Biochemist: The target is the bacterial antitoxin HigA: MNNLNINKIEIRPITNEEEYKRAGEIIDSLIDADHIENPKERKRALDILEAISILACAYEKKHYPIPRPDPITAIKERMNQLNLNQKDVAPYFGSESRVSEVLSRKRSMSLSMIRQISKYLNIPTDILIEV

The starting design is a 67-residue minibinder: NALLESLLRRVIRMAKSKDYKGFDKYLKRLVKLAIESGKESEVISIYSASGPPPDELIKEFEEAKKQ

This is the structural model for those sequences.
Amino acid sequence: MNNLNINKIEIRPITNEEEYKRAGEIIDSLIDADHIENPKERKRALDILEAISILACAYEKKHYPIPRPDPITAIKERMNQLNLNQKDVAPYFGSESRVSEVLSRKRSMSLSMIRQISKYLNIPTDILIEV
Amino acid sequence: NALLESLLRRVIRMAKSKDYKGFDKYLKRLVKLAIESGKESEVISIYSASGPPPDELIKEFEEAKKQ
């Protein structure tokens, strides 16, 4: 890896799985390029890494989509990390019954709930707004 | 930030498929980029919401902040 000739790397559209796997090999070989000592080589390697990542990302969005983040799963996981039960988070939802209803998907979150939950559970609002 | 997004997708896929070949170096680079771009909360939330337990991701963020 340390003697990779970046001038031999070809950047091409990714239209099939074989080309995608080759792109993955290029990314793997350049993942630590920010540690290259020579500034000219570092810049070239990082530019190649960025370019191939754009192409790989386009292929991945089409063929390996990440499911949209589930806001209820995110809330439950954050409560677990902070060791909080439903009573502890009730002020953010308005009441314990509203916590139960939202977490069981029987009630949508209001904007007020989203703001409180984002602020005190540190969850980006973009994840919570998903409808 | 295509590199950040591609790394996040790869790390999630690796964790869900339990294929950890190269996982550590992808995770370290993801964490570094997330900190530099102020995206730590977003990365943790997306990762956690996607199903894998976030334990190693959170540990790596904590390690990176000690630097």
């Amino acid at each position: 890896m340390n003697n990779l000739n970046i001038n031999k790397i070809e950047i091409r559209p990714i239209t099939n799985e074989e080309e995608y796997k080759r792109a993955g090999e290029i990314i793997d070989s350049l993942i630590d390029a920010d540690h290259i000592e020579n500034p000219k080589e570092r810049k070239r390697a990082l530019d190649i890494l960025e370019a191939i990542s754009i192409l790989a990302c386009a292929y991945e969005k089409k063929h390996y989509p990440i499911p949209r983040p589930d806001p209820i799963t995110a809330i439950k996981e954050r409560m677990n990390q902070l060791n909080l039960n439903q009573k502890d988070v009730a002020p953010y939802f308005g009441s314990e019954s509203r916590v139960s209803e939202v977490l069981s998907r029987k009630r949508s979150m209001s904007l007020s709930m989203i703001r409180q939950i984002s602020k005190y559970l540190n969850i980006p609002t973009d994840i919570l707004i998903e409808v | 930030n295509a590199l950040l997004e591609s790394l996040l997708r790869r790390v999630i896929r690796m964790a869900k498929s339990k294929d950890y070949k190269g996982f550590d170096k992808y995770l370290k680079r993801l964490v570094k980029l997330a900190i530099e771009s102020g995206k730590e909360s977003e990365v943790i939330s997306i990762y956690s919401a996607s199903g894998p337990p976030p334990d190693e991701l959170i540990k790596e963020f904590e390690e990176a902040k000690k630097q």

How does it sit?

Structural biologist: All the structures and binding effects here are computed predictions, not measurements. The binder's first helix lies along target Leu49, Ser53, Cys57 and Glu60. On its second helix, Lys25, Tyr26, Arg29 and Lys32 meet a patch where target Ile31 is flanked by acidic Asp28 and Asp34. The third helix reaches target Pro69, Glu77 and Pro124, and the fourth touches target Glu77 and Gln81. Each step makes replacements in the running best binder, initially this one.

Biochemist: Would Ser6→Lys + Ser50→Ile hurt how it sticks?

Structural biologist: Yes, it's predicted to hurt. In the first helix, Lys6 trades a hydrogen bond to target Glu60 for a salt bridge, while Ile50 in the third reaches target Pro69. However, binder Leu3, Leu7 and Arg9 all lose packing, suggesting that the long lysine unsettles its helix.

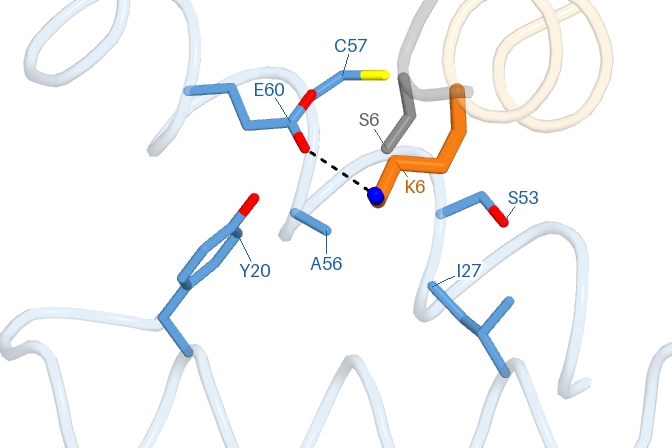
Ser6→Lys near target Ile27 and Glu60, with the old side chain gray, the new one orange and target residues blue. Only one of the repeated predictions is pictured each time, with dashes for its possible hydrogen bonds; a bond that most other predictions lack is treated as absent in the text.

Biochemist: What is the binding consequence of Tyr26→Arg + Ser41→Tyr + Ser45→Gln?

Structural biologist: Predicted binding is about the same, so the starting design stays. Arg26 keeps tyrosine's target partners, Asp28 and Ile31, now with a salt bridge to the acid. In the third helix, Tyr41 and Gln45 exchange target Asn122, Pro124 and Ile127 for Arg78, Gln81 and Ala74, apparently an even trade.

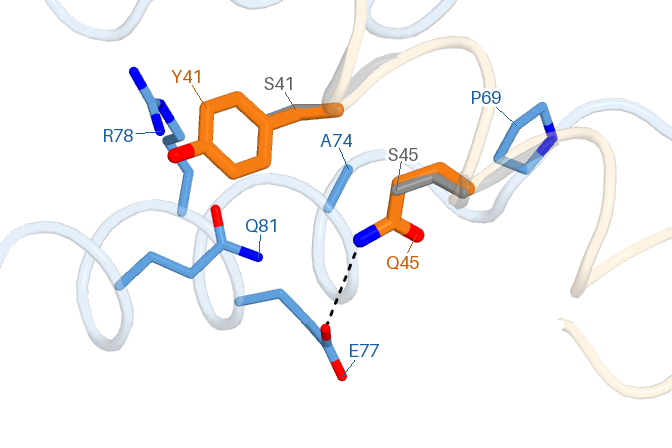
Ser45→Gln and Ser41→Tyr near target Ala74, Arg78 and Gln81, with the old binder overlaid on the new pose.

Biochemist: With Leu3→His + Lys25→Glu + Ile58→Val, should we expect improvement?

Structural biologist: No, expect a decline. His3 keeps target Leu49 but loses Ser53, and the shorter Val58 in the fourth helix misses target Gln81. Glu25 gives up lysine's salt bridge to target Asp28, and a negative charge probably suits that acidic patch poorly.

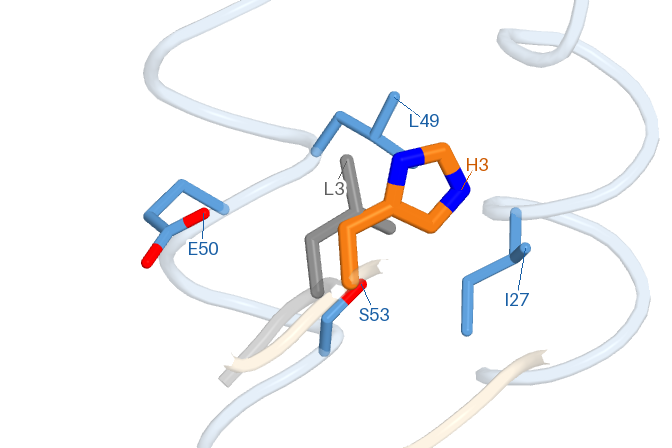
Leu3→His near target Leu49 and Ser53.

Biochemist: Does Arg10→Lys + Arg29→Gly reduce the binder's hold?

Structural biologist: Yes, the predicted hold is reduced. Lys10, though still positive, loses the first-helix arginine's salt bridge to target Glu60. Gly29 has no side chain to replace arginine's packing, its hydrogen bond to the target Ile31 backbone or its salt bridge to target Asp34.

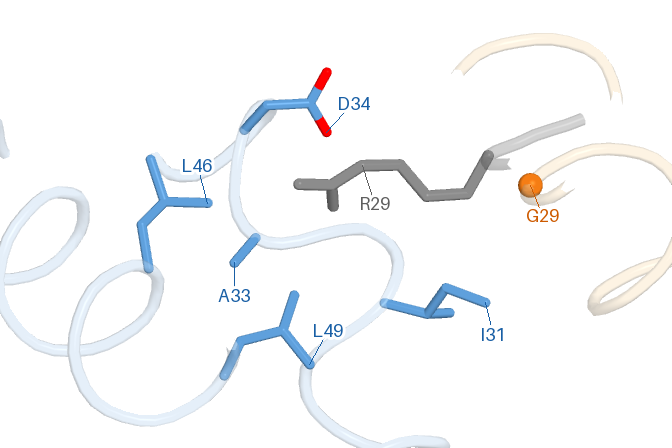
Arg29→Gly near target Ile31 and Asp34.

Biochemist: Is Arg29→Met + Ala49→Ile worth pursuing?

Structural biologist: Not for binding, which is predicted to change little. Met29 still covers target Ile31 but loses arginine's polar bonds. Ile49, in the third helix, shifts from target Pro69 to Pro124 and Ile127, and that nonpolar packing may offset the loss.

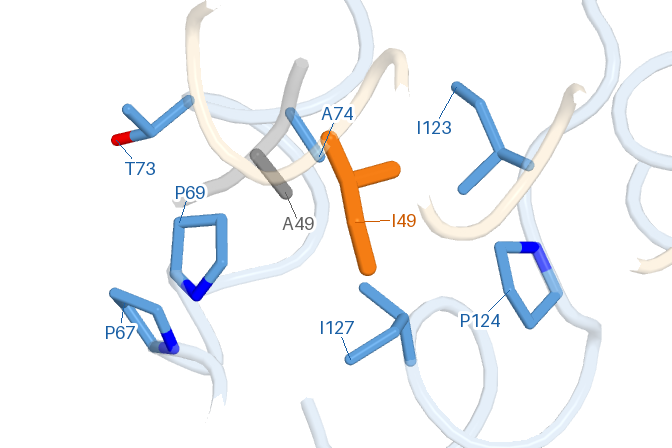
Ala49→Ile near target Pro69, Pro124 and Ile127.

Biochemist: How's binding affected by Leu3→Phe + Tyr26→Ile + Ser41→Val?

Structural biologist: Hardly at all, by prediction. Phe3 still rests on target Leu49, and Ile26 on target Ile31. Binder positions 6, 26 and 41 lose hydrogen bonds, but binder Arg10 and Lys25 gain salt bridges to target Asp28 and Asp32, perhaps compensating.

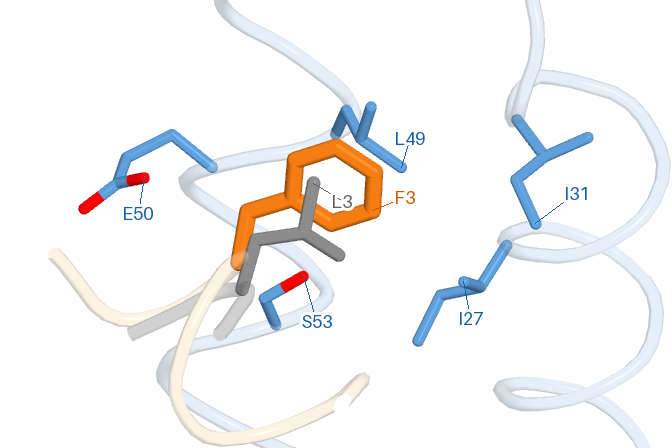
Leu3→Phe near target Leu49, Glu50 and Ser53.

Biochemist: Would Ala2→Trp + Tyr26→Arg + Arg29→Phe hurt binding?

Structural biologist: Yes, it's predicted to hurt badly. The binder can't be placed reliably, so there are no new contacts to interpret. Tryptophan may be too bulky where Ala2 fits against target Ser53 and Ile54, and Phe29 cannot form a salt bridge with target Asp34, but the effects can't be separated.

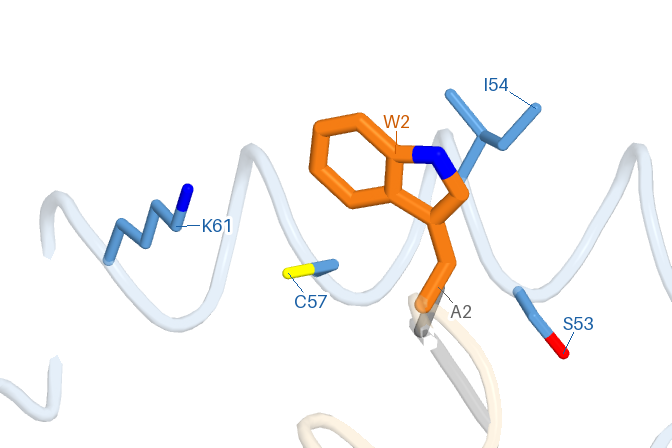
Ala2→Trp near target Ser53, Ile54 and Cys57.

Biochemist: What does Leu3→Asn + Tyr26→Phe + Arg29→Ile do to binding?

Structural biologist: Predicted binding is greatly reduced, and the pose is too uncertain to explain why. Chemically, Asn3 offers less nonpolar surface to target Leu49, Phe26 lacks the hydroxyl for bonding to target Asp28, and Ile29 has no charge for target Asp34.

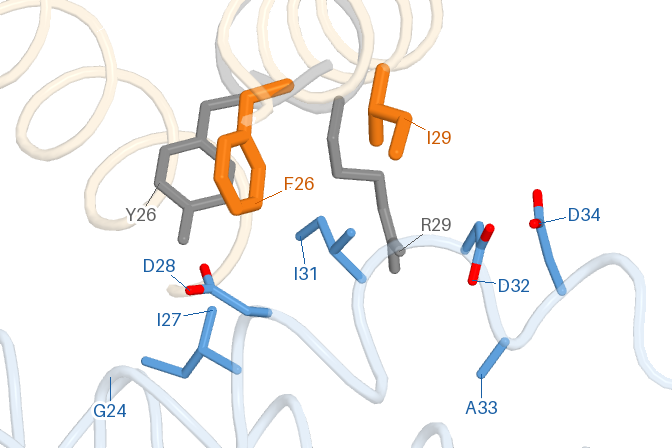
Arg29→Ile and Tyr26→Phe near target Asp28, Ile31 and Asp34.

Biochemist: Should Arg13→Tyr + Lys32→Asn improve the binder?

Structural biologist: No, expect no meaningful change. In the first helix, Tyr13 stays against target Tyr64 and hydrogen-bonds to the target's Pro65 backbone instead of its Tyr20. Asn32 drops a salt bridge to target Asp34, which may be tolerable because binder Arg29 still supplies one.

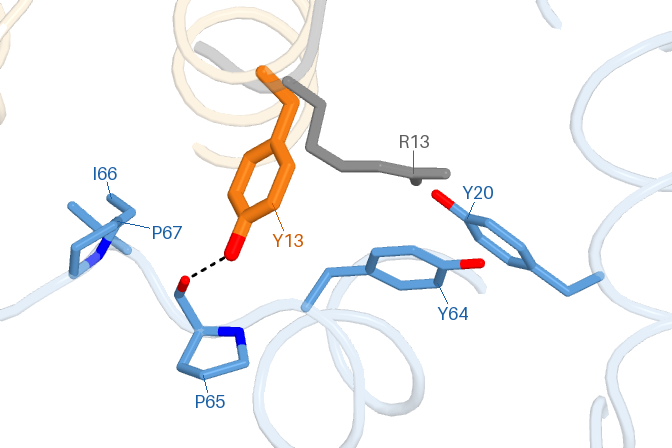
Arg13→Tyr near target Tyr20, Tyr64 and Pro65.

Biochemist: Does Leu3→Gly + Ser6→Arg + Ser48→Asp loosen the hold?

Structural biologist: Yes, the modelled hold is far weaker. Without a dependable pose, the reasons are conjecture. Gly3 removes the side chain that meets target Leu49, Arg6 may crowd the first helix, and Asp48 puts an acid where the third helix touches target Glu77.

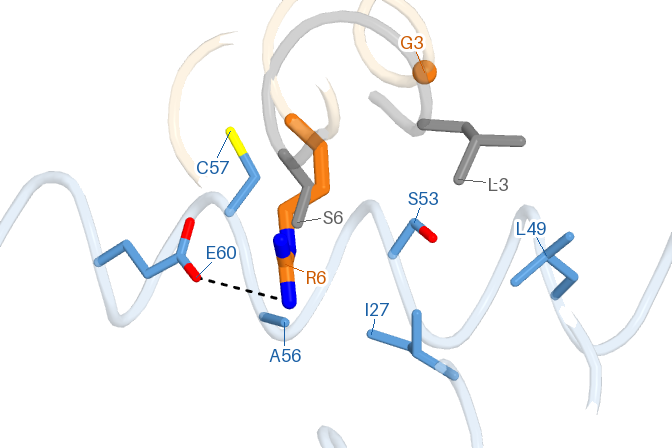
Ser6→Arg and Leu3→Gly near target Leu49, Ser53 and Glu60.

Biochemist: Is Arg9→Phe + Arg13→Ser worth taking further?

Structural biologist: Not for binding; the prediction is essentially unchanged. Phe9, in the first helix, keeps target Glu60 and Ile66 and exchanges Lys61 for Tyr64. Ser13 loses arginine's contacts with target Tyr20 and Tyr64, so a gain and a loss may cancel.

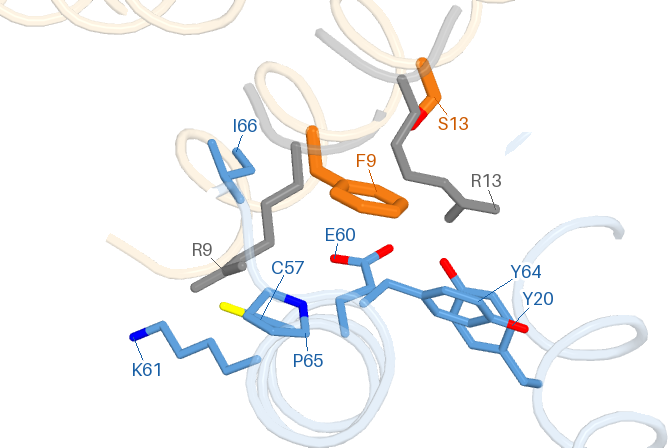
Arg9→Phe and Arg13→Ser near target Tyr20, Glu60 and Tyr64.

Biochemist: How does binding respond to Arg29→Leu + Lys32→Thr?

Structural biologist: Negatively, according to the prediction. Leu29 retains packing on target Ile31, but both salt bridges to target Asp34 disappear. Variants lacking just one sometimes hold level, which suggests this acid needs at least one positive partner.

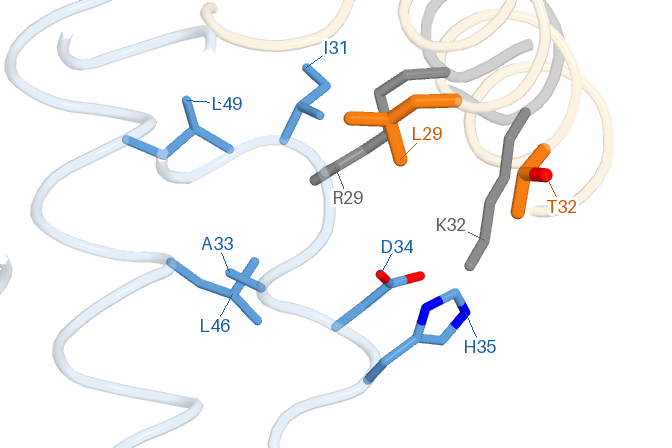
Arg29→Leu and Lys32→Thr near target Ile31 and Asp34.

Biochemist: If we introduce Ser6→Thr + Glu42→Arg, should the binder improve?

Structural biologist: Yes, improvement is expected, and this becomes the running best. Thr6 keeps the hydrogen bond to target Glu60 and, only a methyl group larger, adds packing on target Ser53. In the third helix, Glu42 only grazes target Pro124, whereas Arg42 lies against it and forms a salt bridge with target Asp126. Either replacement, or both, could be responsible.

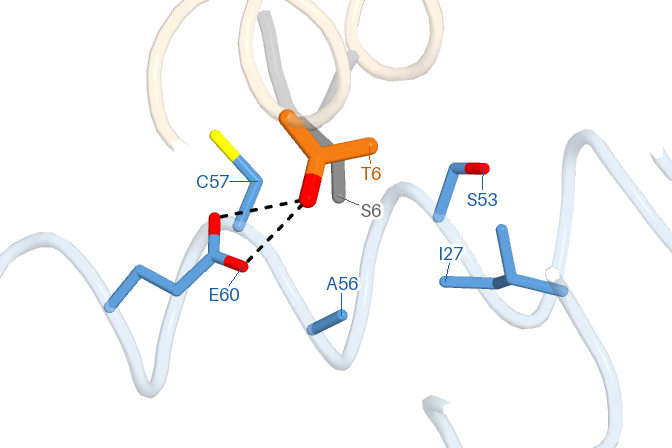
Ser6→Thr near target Ser53 and Glu60.

Biochemist: On that new background, would Tyr26→Asp + Ala49→Arg hurt?

Structural biologist: Yes, a large loss is predicted. Tyr26 rests on target Ile27 in the running best, while Asp26 puts a negative charge beside target Asp28, probably repelling it. Arg49 keeps target Pro69 and reaches Ile127, but loses a backbone hydrogen bond to target Asp70. Binder Arg42 also loses its new contacts.

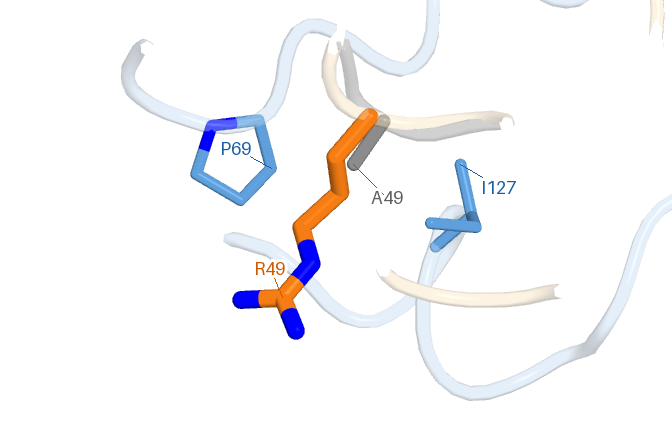
Ala49→Arg near target Pro69 and Ile127, with the old binder overlaid on the new pose.

Biochemist: What is the consequence of Ser41→Ile + Ile58→Arg?

Structural biologist: Predicted binding is enhanced, and both join the running best. Ser41 touches target Asn122, whereas Ile41 settles against target Ala74, Glu77 and Arg78, plausibly using their nonpolar carbons. Arg58 leaves target Gln81 for a salt bridge with Glu77. Together they seem to offer this target helix both packing and a complementary charge, and binder Glu40 gains a hydrogen bond to target Gln81.

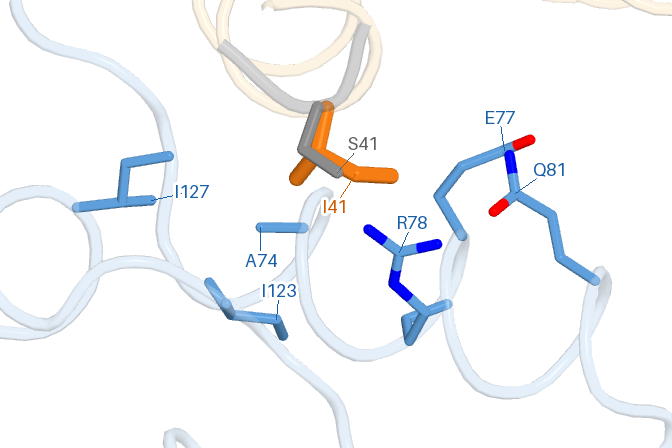
Ser41→Ile near target Ala74, Glu77 and Arg78, with the old binder overlaid on the new pose.

Biochemist: Is Glu40→His + Ser50→Phe worth pursuing?

Structural biologist: No, it's predicted to bind far worse. His40 removes a negative charge near target Glu77 but forfeits the hydrogen bond to target Gln81. Phe50 meets target Pro67, as serine does, and binder Arg42 comes away from target Ile127. These modest changes don't fully explain so large a drop.

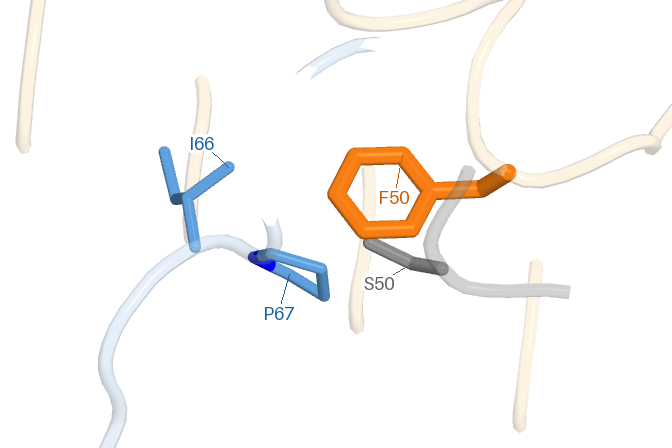
Ser50→Phe near target Ile66 and Pro67.

Biochemist: How's binding affected by Arg9→Phe + Leu33→Val + Ile46→Thr?

Structural biologist: Positively, in the prediction, so all three are kept. Phe9 packs against target Glu60 and Tyr64, giving up arginine's hydrogen bond to the latter's backbone. In the third helix, Ile46 touches target Ile66 and Pro69, while the smaller Thr46 follows the target loop along Pro67, Arg68 and Pro69. Binder position 33, in the second helix, makes no lasting contact either way. Phe9 also appears in an earlier neutral step, so it can't be credited alone.

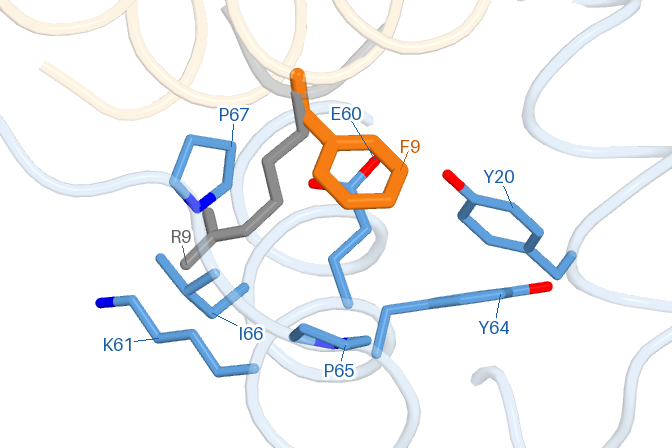
Arg9→Phe near target Glu60, Tyr64 and Ile66.

Biochemist: Which design is best overall?

Structural biologist: The one carrying Ser6→Thr + Arg9→Phe + Leu33→Val + Ser41→Ile + Glu42→Arg + Ile46→Thr + Ile58→Arg, predicted to bind far better than the start, with a confidently modelled interface: NALLETLLFRVIRMAKSKDYKGFDKYLKRLVKVAIESGKEIRVISTYSASGPPPDELRKEFEEAKKQ

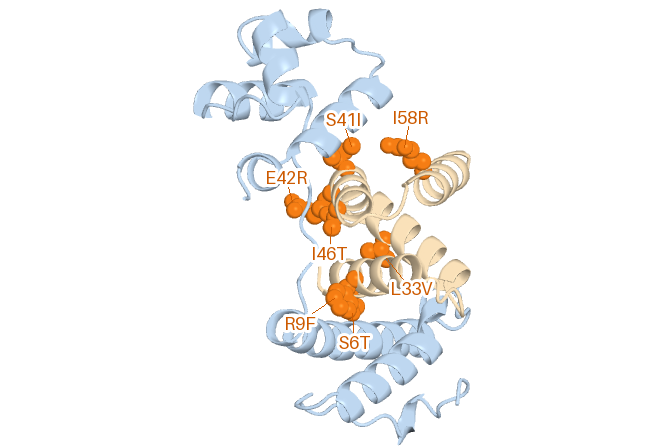
The final complex, with the target pale blue, the binder pale orange and side chains that differ from the start as orange spheres.

Biochemist: So what does this target want from a binder?

Structural biologist: The predictions favor positive side chains facing its acids: binder Lys25 at target Asp32, Arg29 and Lys32 at target Asp34, Arg42 at target Asp126, and Arg58 at target Glu77. They also favor nonpolar or aromatic packing, with Leu3 on target Leu49, Phe9 on target Tyr64, Tyr26 on target Ile27 and Ile31, and Ile41 on target Ala74. Compact threonines appear to suit binder positions 6 and 46.

They disfavor designs with acids at binder positions 25 or 26, long basic residues at 6, glycine or polar residues at 3, bulky ones at 50, or no positive partner for target Asp34. Since every step combines replacements, each single-position preference remains an inference.